Side-chain swaps in a minibinder against a Polyangium PLAT/LH2 domain

The binder covered a stretch of β-strands and adjoining loops on a PLAT/LH2 domain-containing protein from an unclassified Polyangium. This surface combined isoleucine, proline and aromatic side chains with scattered charges. All structures, and every verdict on whether a swap helped binding, came from computation rather than measurement.

Target sequence: MARDYLISARTCSVEDADNDDSYIYLTINGSTGRLNNHHLHSPSRDDFETGATDVYRINAPNLGTIRNMIVRISGNDGWCFEWIKVTDVATGANWRVTYNAFIDGDSEWPPIVYCPLEGRHEGVCSAQ

Starting binder, 91 residues: DEIFERLLKLFEEFLKRLRERAKKGSITKEELKEEFRNLFILLFEAFVEKVDKDFHEDYEEFFKIFKKLYRKEYKEIWKEYFKEKEEEEEQ

Predicted structure:
């Protein structure tokens, strides 16, 4: 059964933290469903400005308990994010993952950040 | 698991092609970077489409295996390609 979620993403306050020229994709894997490669974008505003919190309302399959999140960037521009939080609108349940680092197109590493939760409501992301 | 074996085979096939292009000088540093990033994304997308078990354990296993392979093989090709290009350009 489809459900509404709020996705909140906080961009770091450091120099060059914003993302201008690349696409940010979020995958959320839950116990009952998955949001796959969702493009975080608002047509009505600039996304991911330095120090900003962007909020997206989405409709997705029921994700149940969120097991992990995966952040992927397309292109060579970077993005520094502090945290991403997913909130189930109907219940208020939420899950937050923290990175406090850049994801970018560095030539030696894939542009994927893995954020395990394992049933917890707070998790820490890994660049590798 | 059977999916990891298939993904490893795909990785090896693409890696062989990239090594041949790098040896021939028919790929630039920037193209190699992009090809490796695209390869990893393709492997990840194939993994996500096929995983149907305990999601966390499968994701941890995928990243454990393929991040190590990515880092090792990319650095080896870069070292071989960069060294050969550097020596040729200096002469």
């Amino acid at each position: 059964m489809a459900r509404d979620y709020l996705i909140s993403a906080r961009t770091c306050s450091v120099e060059d933290a914003d993302n201008d020229d690349s696409y940010i994709y979020l995958t959320i894997n839950g116990s009952t469903g998955r949001l796959n490669n969702h493009h975080l974008h608002s047509p009505s505003r600039d996304d991911f400005e330095t120090g900003a919190t962007d909020v997206y309302r989405i409709n997705a399959p029921n994700l149940g308990t969120i097991r992990n999140m995966i952040v992927r960037i397309s292109g060579n521009d970077g993005w520094c994010f502090e945290w991403i939080k997913v909130t189930d609108v109907a219940t208020g349940a939420n899950w937050r993952v923290t990175y406090n680092a850049f994801i970018d197109g560095d030539s030696e590493w894939p542009p994927i950040v893995y954020c395990p939760l394992e049933g917890r409501h707070e998790g820490v992301c890994s660049a590798q | 698991d059977e999916i990891f074996e298939r993904l490893l085979k795909l990785f090896e096939e693409f890696l062989k092609r990239l090594r041949e292009r790098a040896k021939k000088g028919s790929i630039t540093k920037e193209e190699l970077k992009e090809e490796f990033r695209n390869l990893f994304i393709l492997l990840f997308e194939a993994f996500v489409e096929k995983v149907d078990k305990d999601f966390h354990e499968d994701y941890e296993e995928f990243f454990k295996i393929f991040k190590k392979l990515y880092r090792k093989e990319y650095k080896e090709i870069w070292k071989e390609y960069f060294k050969e290009k550097e020596e040729e350009e200096e002469q």

The binder presented its second and third helices and the loop between them. Each variant was made from the running best, initially this starting design, and compared with it.

1. F63E and Y74N altered the third helix, where Phe63 had rested on target Ile112 and Tyr114, and Tyr74 on target Glu108. Should both be adopted, the target was predicted to be held more weakly. No reliable pose emerged. Burying a carboxylate in place of a ring was probably costly, though the effects of the two swaps could not be separated.

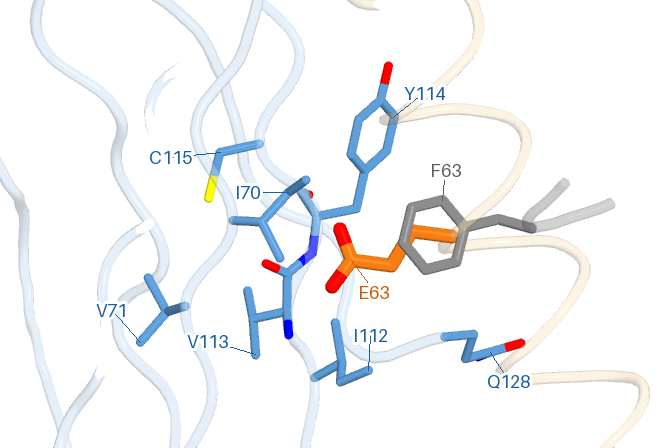
F63E overlaid on the earlier pose near target Ile112 and Tyr114, with the old side chain gray, the new one orange and target residues blue. In every panel, a dashed line is a polar contact in that particular model; the text counts only contacts that most of the models share.

2. Y59E replaced a tyrosine that hydrogen-bonded to target Asn29 and lay against Ile70 and Tyr114, while F63A removed the ring beside target Ile112 and Tyr114. The variant was predicted to lose affinity. Its placement was uncertain, but together the swaps plausibly left this hydrophobic patch poorly covered.

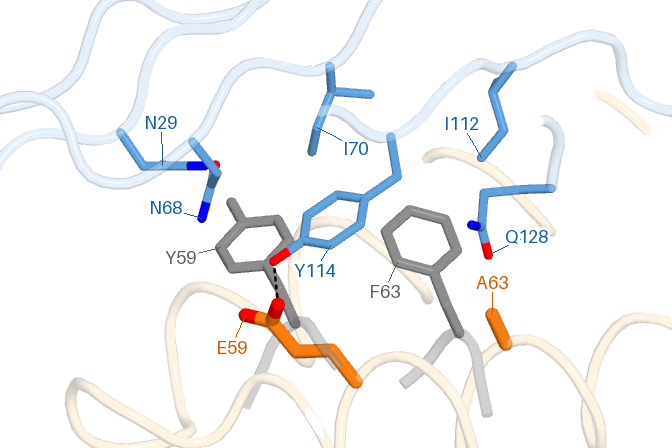
Y59E and F63A with target Asn29, Ile70, Ile112 and Tyr114.

3. R71G removed a third-helix side chain that had leaned on target Trp109. This binder was expected to bind less avidly than the running best. It could not be positioned with confidence. Glycine offers an indole ring nothing to lie against, and may also have loosened the helix.

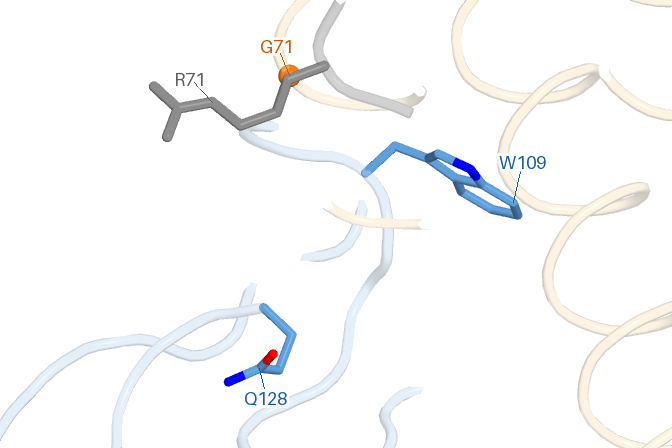
R71G with target Trp109 and Gln128.

4. K53P changed the connecting loop, where Lys53 had made no lasting contact with the target. The prediction for this swap was tighter binding, and it became the running best. Pro53 nestled against target Asn29 and Arg67, and its backbone hydrogen-bonded to Asn68. Binder Lys33 gained a salt bridge to target Asp106, while binder Tyr59 left target Ile70. Proline probably stiffened the loop while supplying a compact surface for packing.

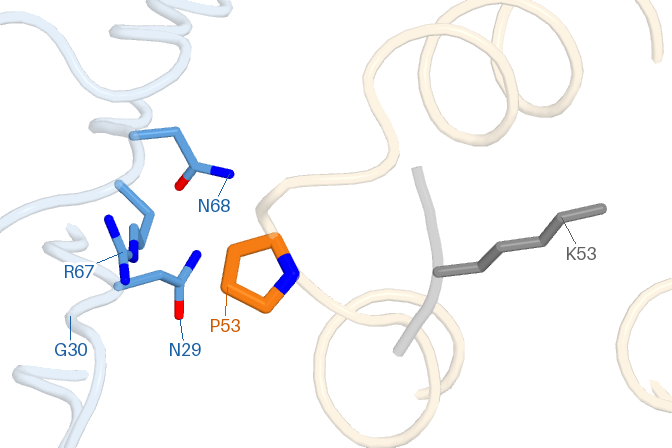
K53P near target Asn29, Arg67 and Asn68, with the old binder overlaid on the new pose.

5. K33E reversed the second-helix charge paired with target Asp106, and P53Y replaced the proline beside target Asn29, Arg67 and Asn68. In this binder, the pair sharply reduced predicted binding. No dependable pose was found. Repulsion from Asp106, a bulkier and more flexible loop residue, or both could have been responsible.

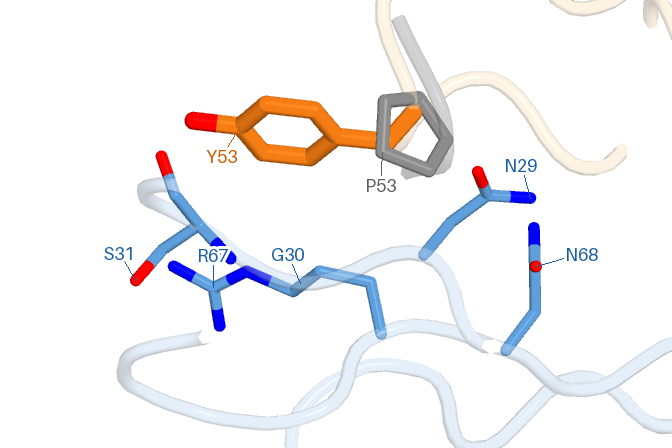
P53Y overlaid on the earlier pose near target Asn29, Arg67 and Asn68.

6. E34K and V48M lay in the second helix. Binder Glu34 had no stable partner on the target, whereas Val48 touched target Arg34 and hydrogen-bonded to it through the backbone. Their joint effect was a large rise in predicted affinity, and both entered the running best. Met48 kept the valine's contacts, and Lys34 made no persistent ones. Binder Ile41 settled on target Pro111, and binder Lys67 reached target Pro110 and moved its hydrogen bond from the backbone of Gln128 to that of Ala127. Methionine may have fitted better along the arginine, and lysine may have suited the acidic loop around target Asp106, but neither was tested alone.

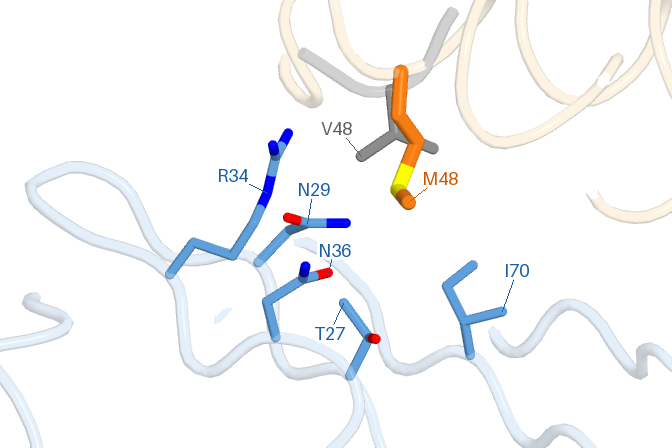
V48M with target Thr27, Asn29, Arg34 and Asn36.

7. F40I exchanged a second-helix ring, seated on target Pro110 and Ile112, for a branched side chain. Were it adopted, the modelled hold on the target would be weaker. Ile40 touched target Trp109 and Pro110 but not Ile112, and binder Arg37 and Ile41 both slipped off target Pro111. The shorter residue apparently could not span the same surface.

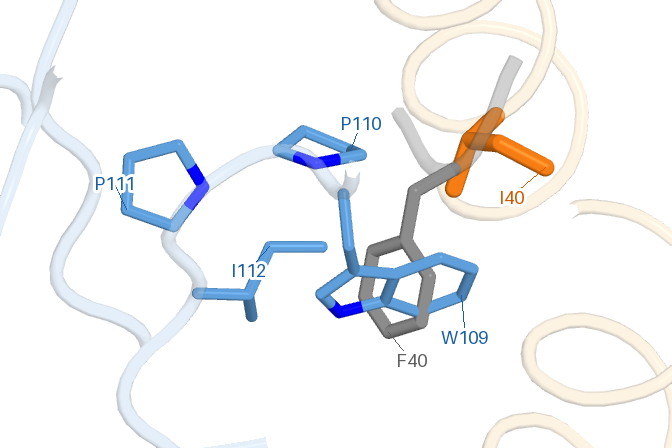
F40I with target Trp109, Pro110, Pro111 and Ile112.

8. E86H altered a residue in the binder's tail that had no regular contact with the target. The variant lost affinity in the prediction. His86 also stayed unengaged, yet binder Ile41, Phe44 and Lys67 lost their packing on target Pro111, Ile112 and Pro110, respectively. No direct contact explained these changes.

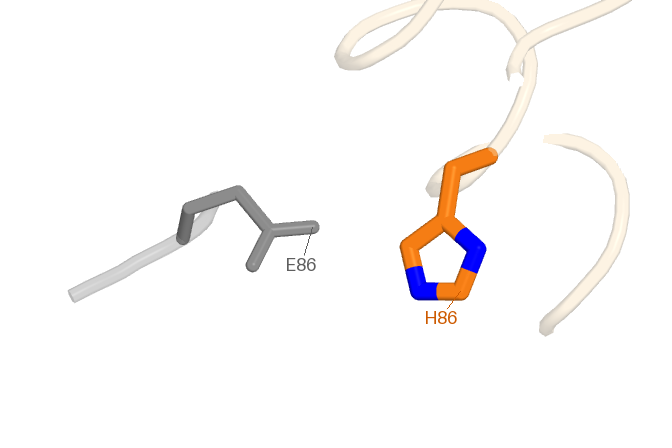
E86H, with the old binder overlaid on the new pose and no target residue close enough to draw.

9. E45G removed a second-helix hydrogen bond to target Asn37, and M48E put an acid where methionine had lain along target Arg34. The resulting binder was expected to bind far less avidly than the running best. No trustworthy pose was obtained. Glycine may have weakened the helix as well as forfeiting the bond, and any attraction between Glu48 and the arginine evidently did not compensate.

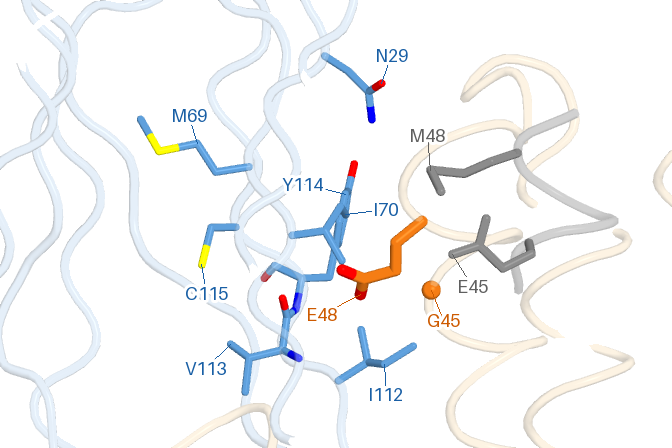
M48E and E45G overlaid on the earlier pose, with target Asn29, Ile70, Ile112 and Tyr114.

10. R71H replaced the arginine that, in the running best, both lay on target Trp109 and formed a salt bridge with Glu108. Here the prediction was looser binding. His71 maintained neither contact, and packing on target Pro110, Pro111 and Ile112 diminished. Taken with R71G, this suggested that the position needed arginine's reach and positive charge.

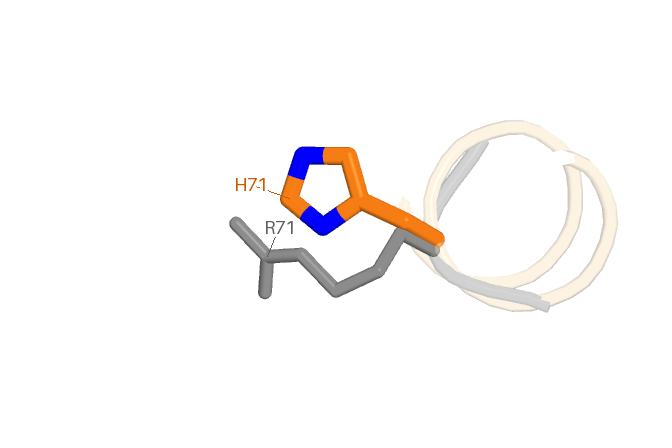
R71H, with the old binder overlaid on the new pose and no target residue within drawing range.

11. D54S removed the loop's salt bridge to target Arg67, and E60R reversed a third-helix charge that only grazed target Tyr114. Together they greatly reduced computed binding. The pose could not be established. Loss of the salt bridge seemed the likelier cause, since Glu60 had made so little contact, but neither swap was isolated.

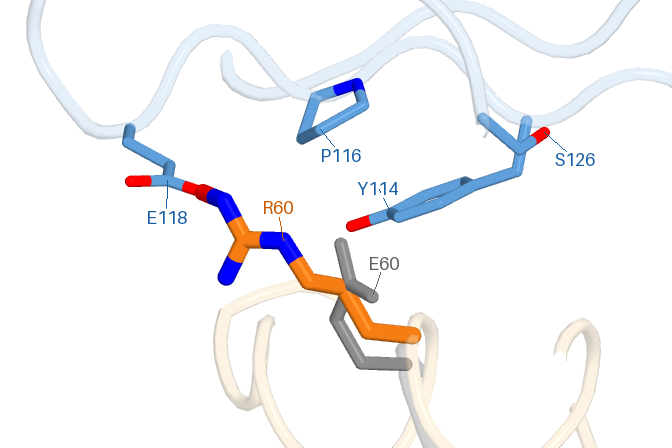
E60R with target Tyr114, Pro116 and Glu118.

12. E86W placed a large aromatic residue at the tail position where glutamate had no consistent partner. Its effect was to lower predicted affinity. Trp86 found no partner either, and the packing on target Pro110, Pro111 and Ile112 lost with histidine was lost again. The cause was presumably indirect.

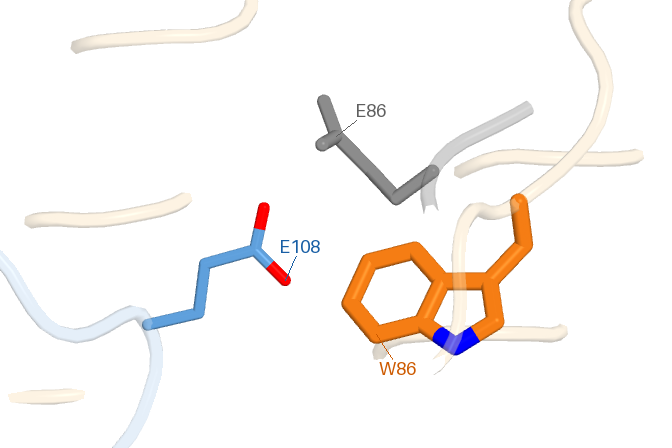
E86W with target Glu108, the old binder overlaid on the new pose.

13. K67W replaced a third-helix lysine that touched target Pro110 and Gln128 and hydrogen-bonded to the backbone of Ala127. With this swap, the target was expected to be held much more weakly. The model gave no convincing pose. A rigid indole probably could not follow the slender lysine's path between the proline and the target's C-terminus.

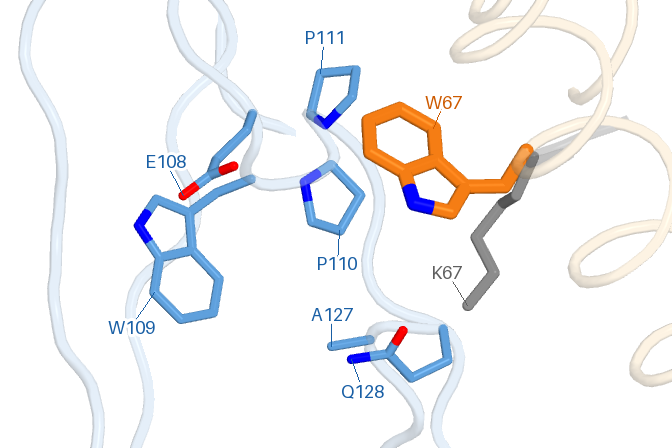
K67W with target Pro110, Ala127 and Gln128.

14. E45K reversed the charge of the glutamate that hydrogen-bonded to target Asn37. The variant was predicted to lose a great deal of affinity. Lys45 formed no lasting contact. Binder Pro53 left target Asn29 and Arg67, and binder His56 lost its hydrogen bond to target Tyr114, although binder Tyr59 regained target Asn29 and Ile70. Consistent with the variant containing E45G, the glutamate appeared to anchor this end of the interface.

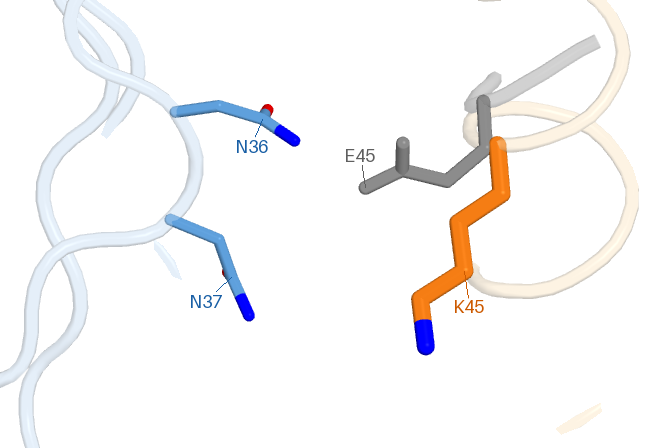
E45K with target Asn36 and Asn37.

15. E86D shortened the unengaged tail glutamate while retaining its charge. This binder was expected to bind about as avidly as the running best, which stayed in place. Asp86 likewise made no regular contact. The three swaps here hinted at a preference for negative charge, although the contacts offered no mechanism.

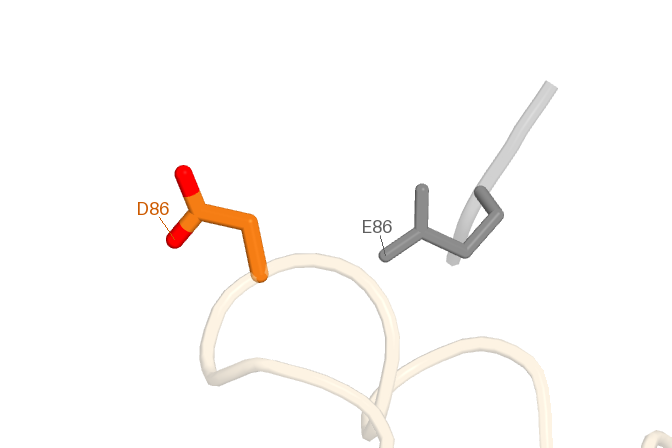
E86D, with the old binder overlaid on the new pose and no target residue near enough to show.

16. Y74R replaced the third-helix ring that rested on target Glu108. The modelled complex bound more loosely. Arg74 kept that packing and added a hydrogen bond to the Glu108 backbone, but no salt bridge, while binder Ile41 and Phe44 lost target Pro111 and Ile112. The peripheral gain apparently did not offset poorer central packing.

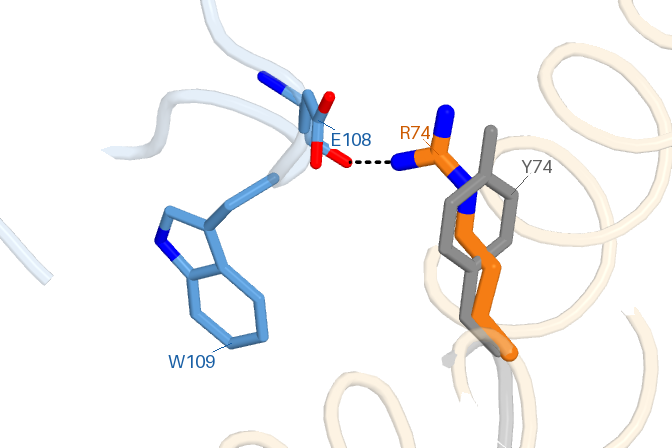
Y74R with target Glu108 and Trp109, the old binder overlaid on the new pose.

17. F44Y added a hydroxyl to the second-helix ring lying on target Ile70 and Ile112, and Y59I removed a ring from target Tyr114. In combination they strongly reduced predicted binding. The binder shifted: Tyr44 kept both isoleucines and reached target Gln128, but Ile59 had no steady contact. Binder Glu45 gained a salt bridge to target Arg72, while binder His56 lost target Pro116 and its hydrogen bond to Tyr114. Either the hydroxyl or the missing ring could have displaced the helices.

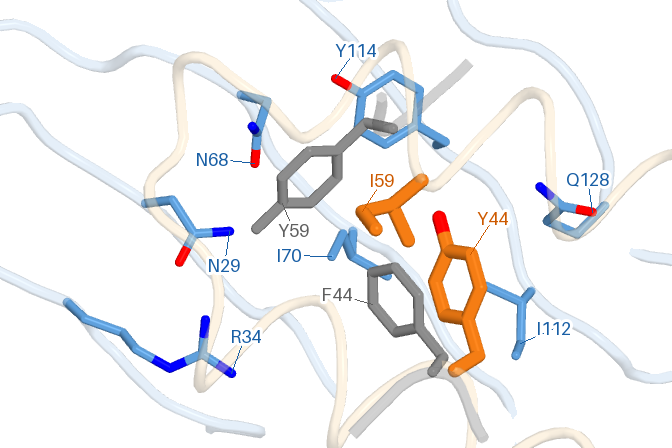
F44Y and Y59I with target Ile70, Ile112, Tyr114 and Gln128.

The best design overall was variant 6, carrying E34K, V48M and K53P. It had a confidently modelled interface and was predicted to bind far better than the starting design.

Final binder: DEIFERLLKLFEEFLKRLRERAKKGSITKEELKKEFRNLFILLFEAFMEKVDPDFHEDYEEFFKIFKKLYRKEYKEIWKEYFKEKEEEEEQ

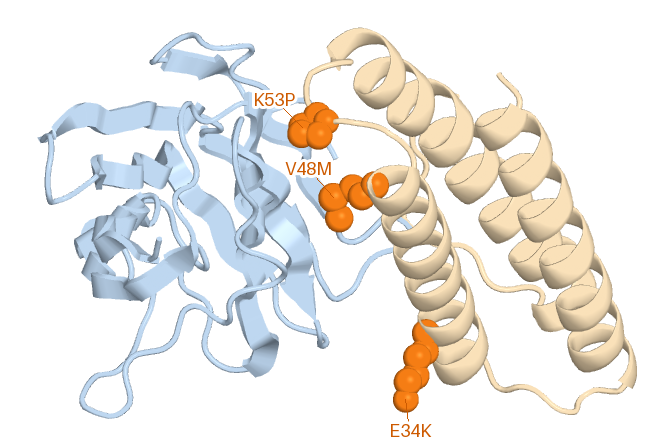
The final complex, with the target pale blue, the binder pale orange and side chains that differ from the start as orange spheres.

The predictions favored a hydrophobic center, with binder Phe40, Ile41, Phe44, Tyr59 and Phe63 covering target Ile70, Pro110, Pro111, Ile112 and Tyr114. Around it they favored a rigid proline at binder position 53, Glu45 bonding to target Asn37, a slender Lys67 reaching target Ala127, a long, cationic Arg71 against target Glu108 and Trp109, and Tyr74 beside Glu108. Evidence from paired swaps alone supported binder Phe44, Tyr59 and Phe63, the combination of Lys34 and Met48, and the salt bridges from binder Lys33 to target Asp106 and binder Asp54 to target Arg67. The predictions argued against shrinking or charging the central rings, glycine in the contacting helices, bulk at binder position 67, reversing the charge of a polar anchor, and gaining peripheral hydrogen bonds at the expense of central packing.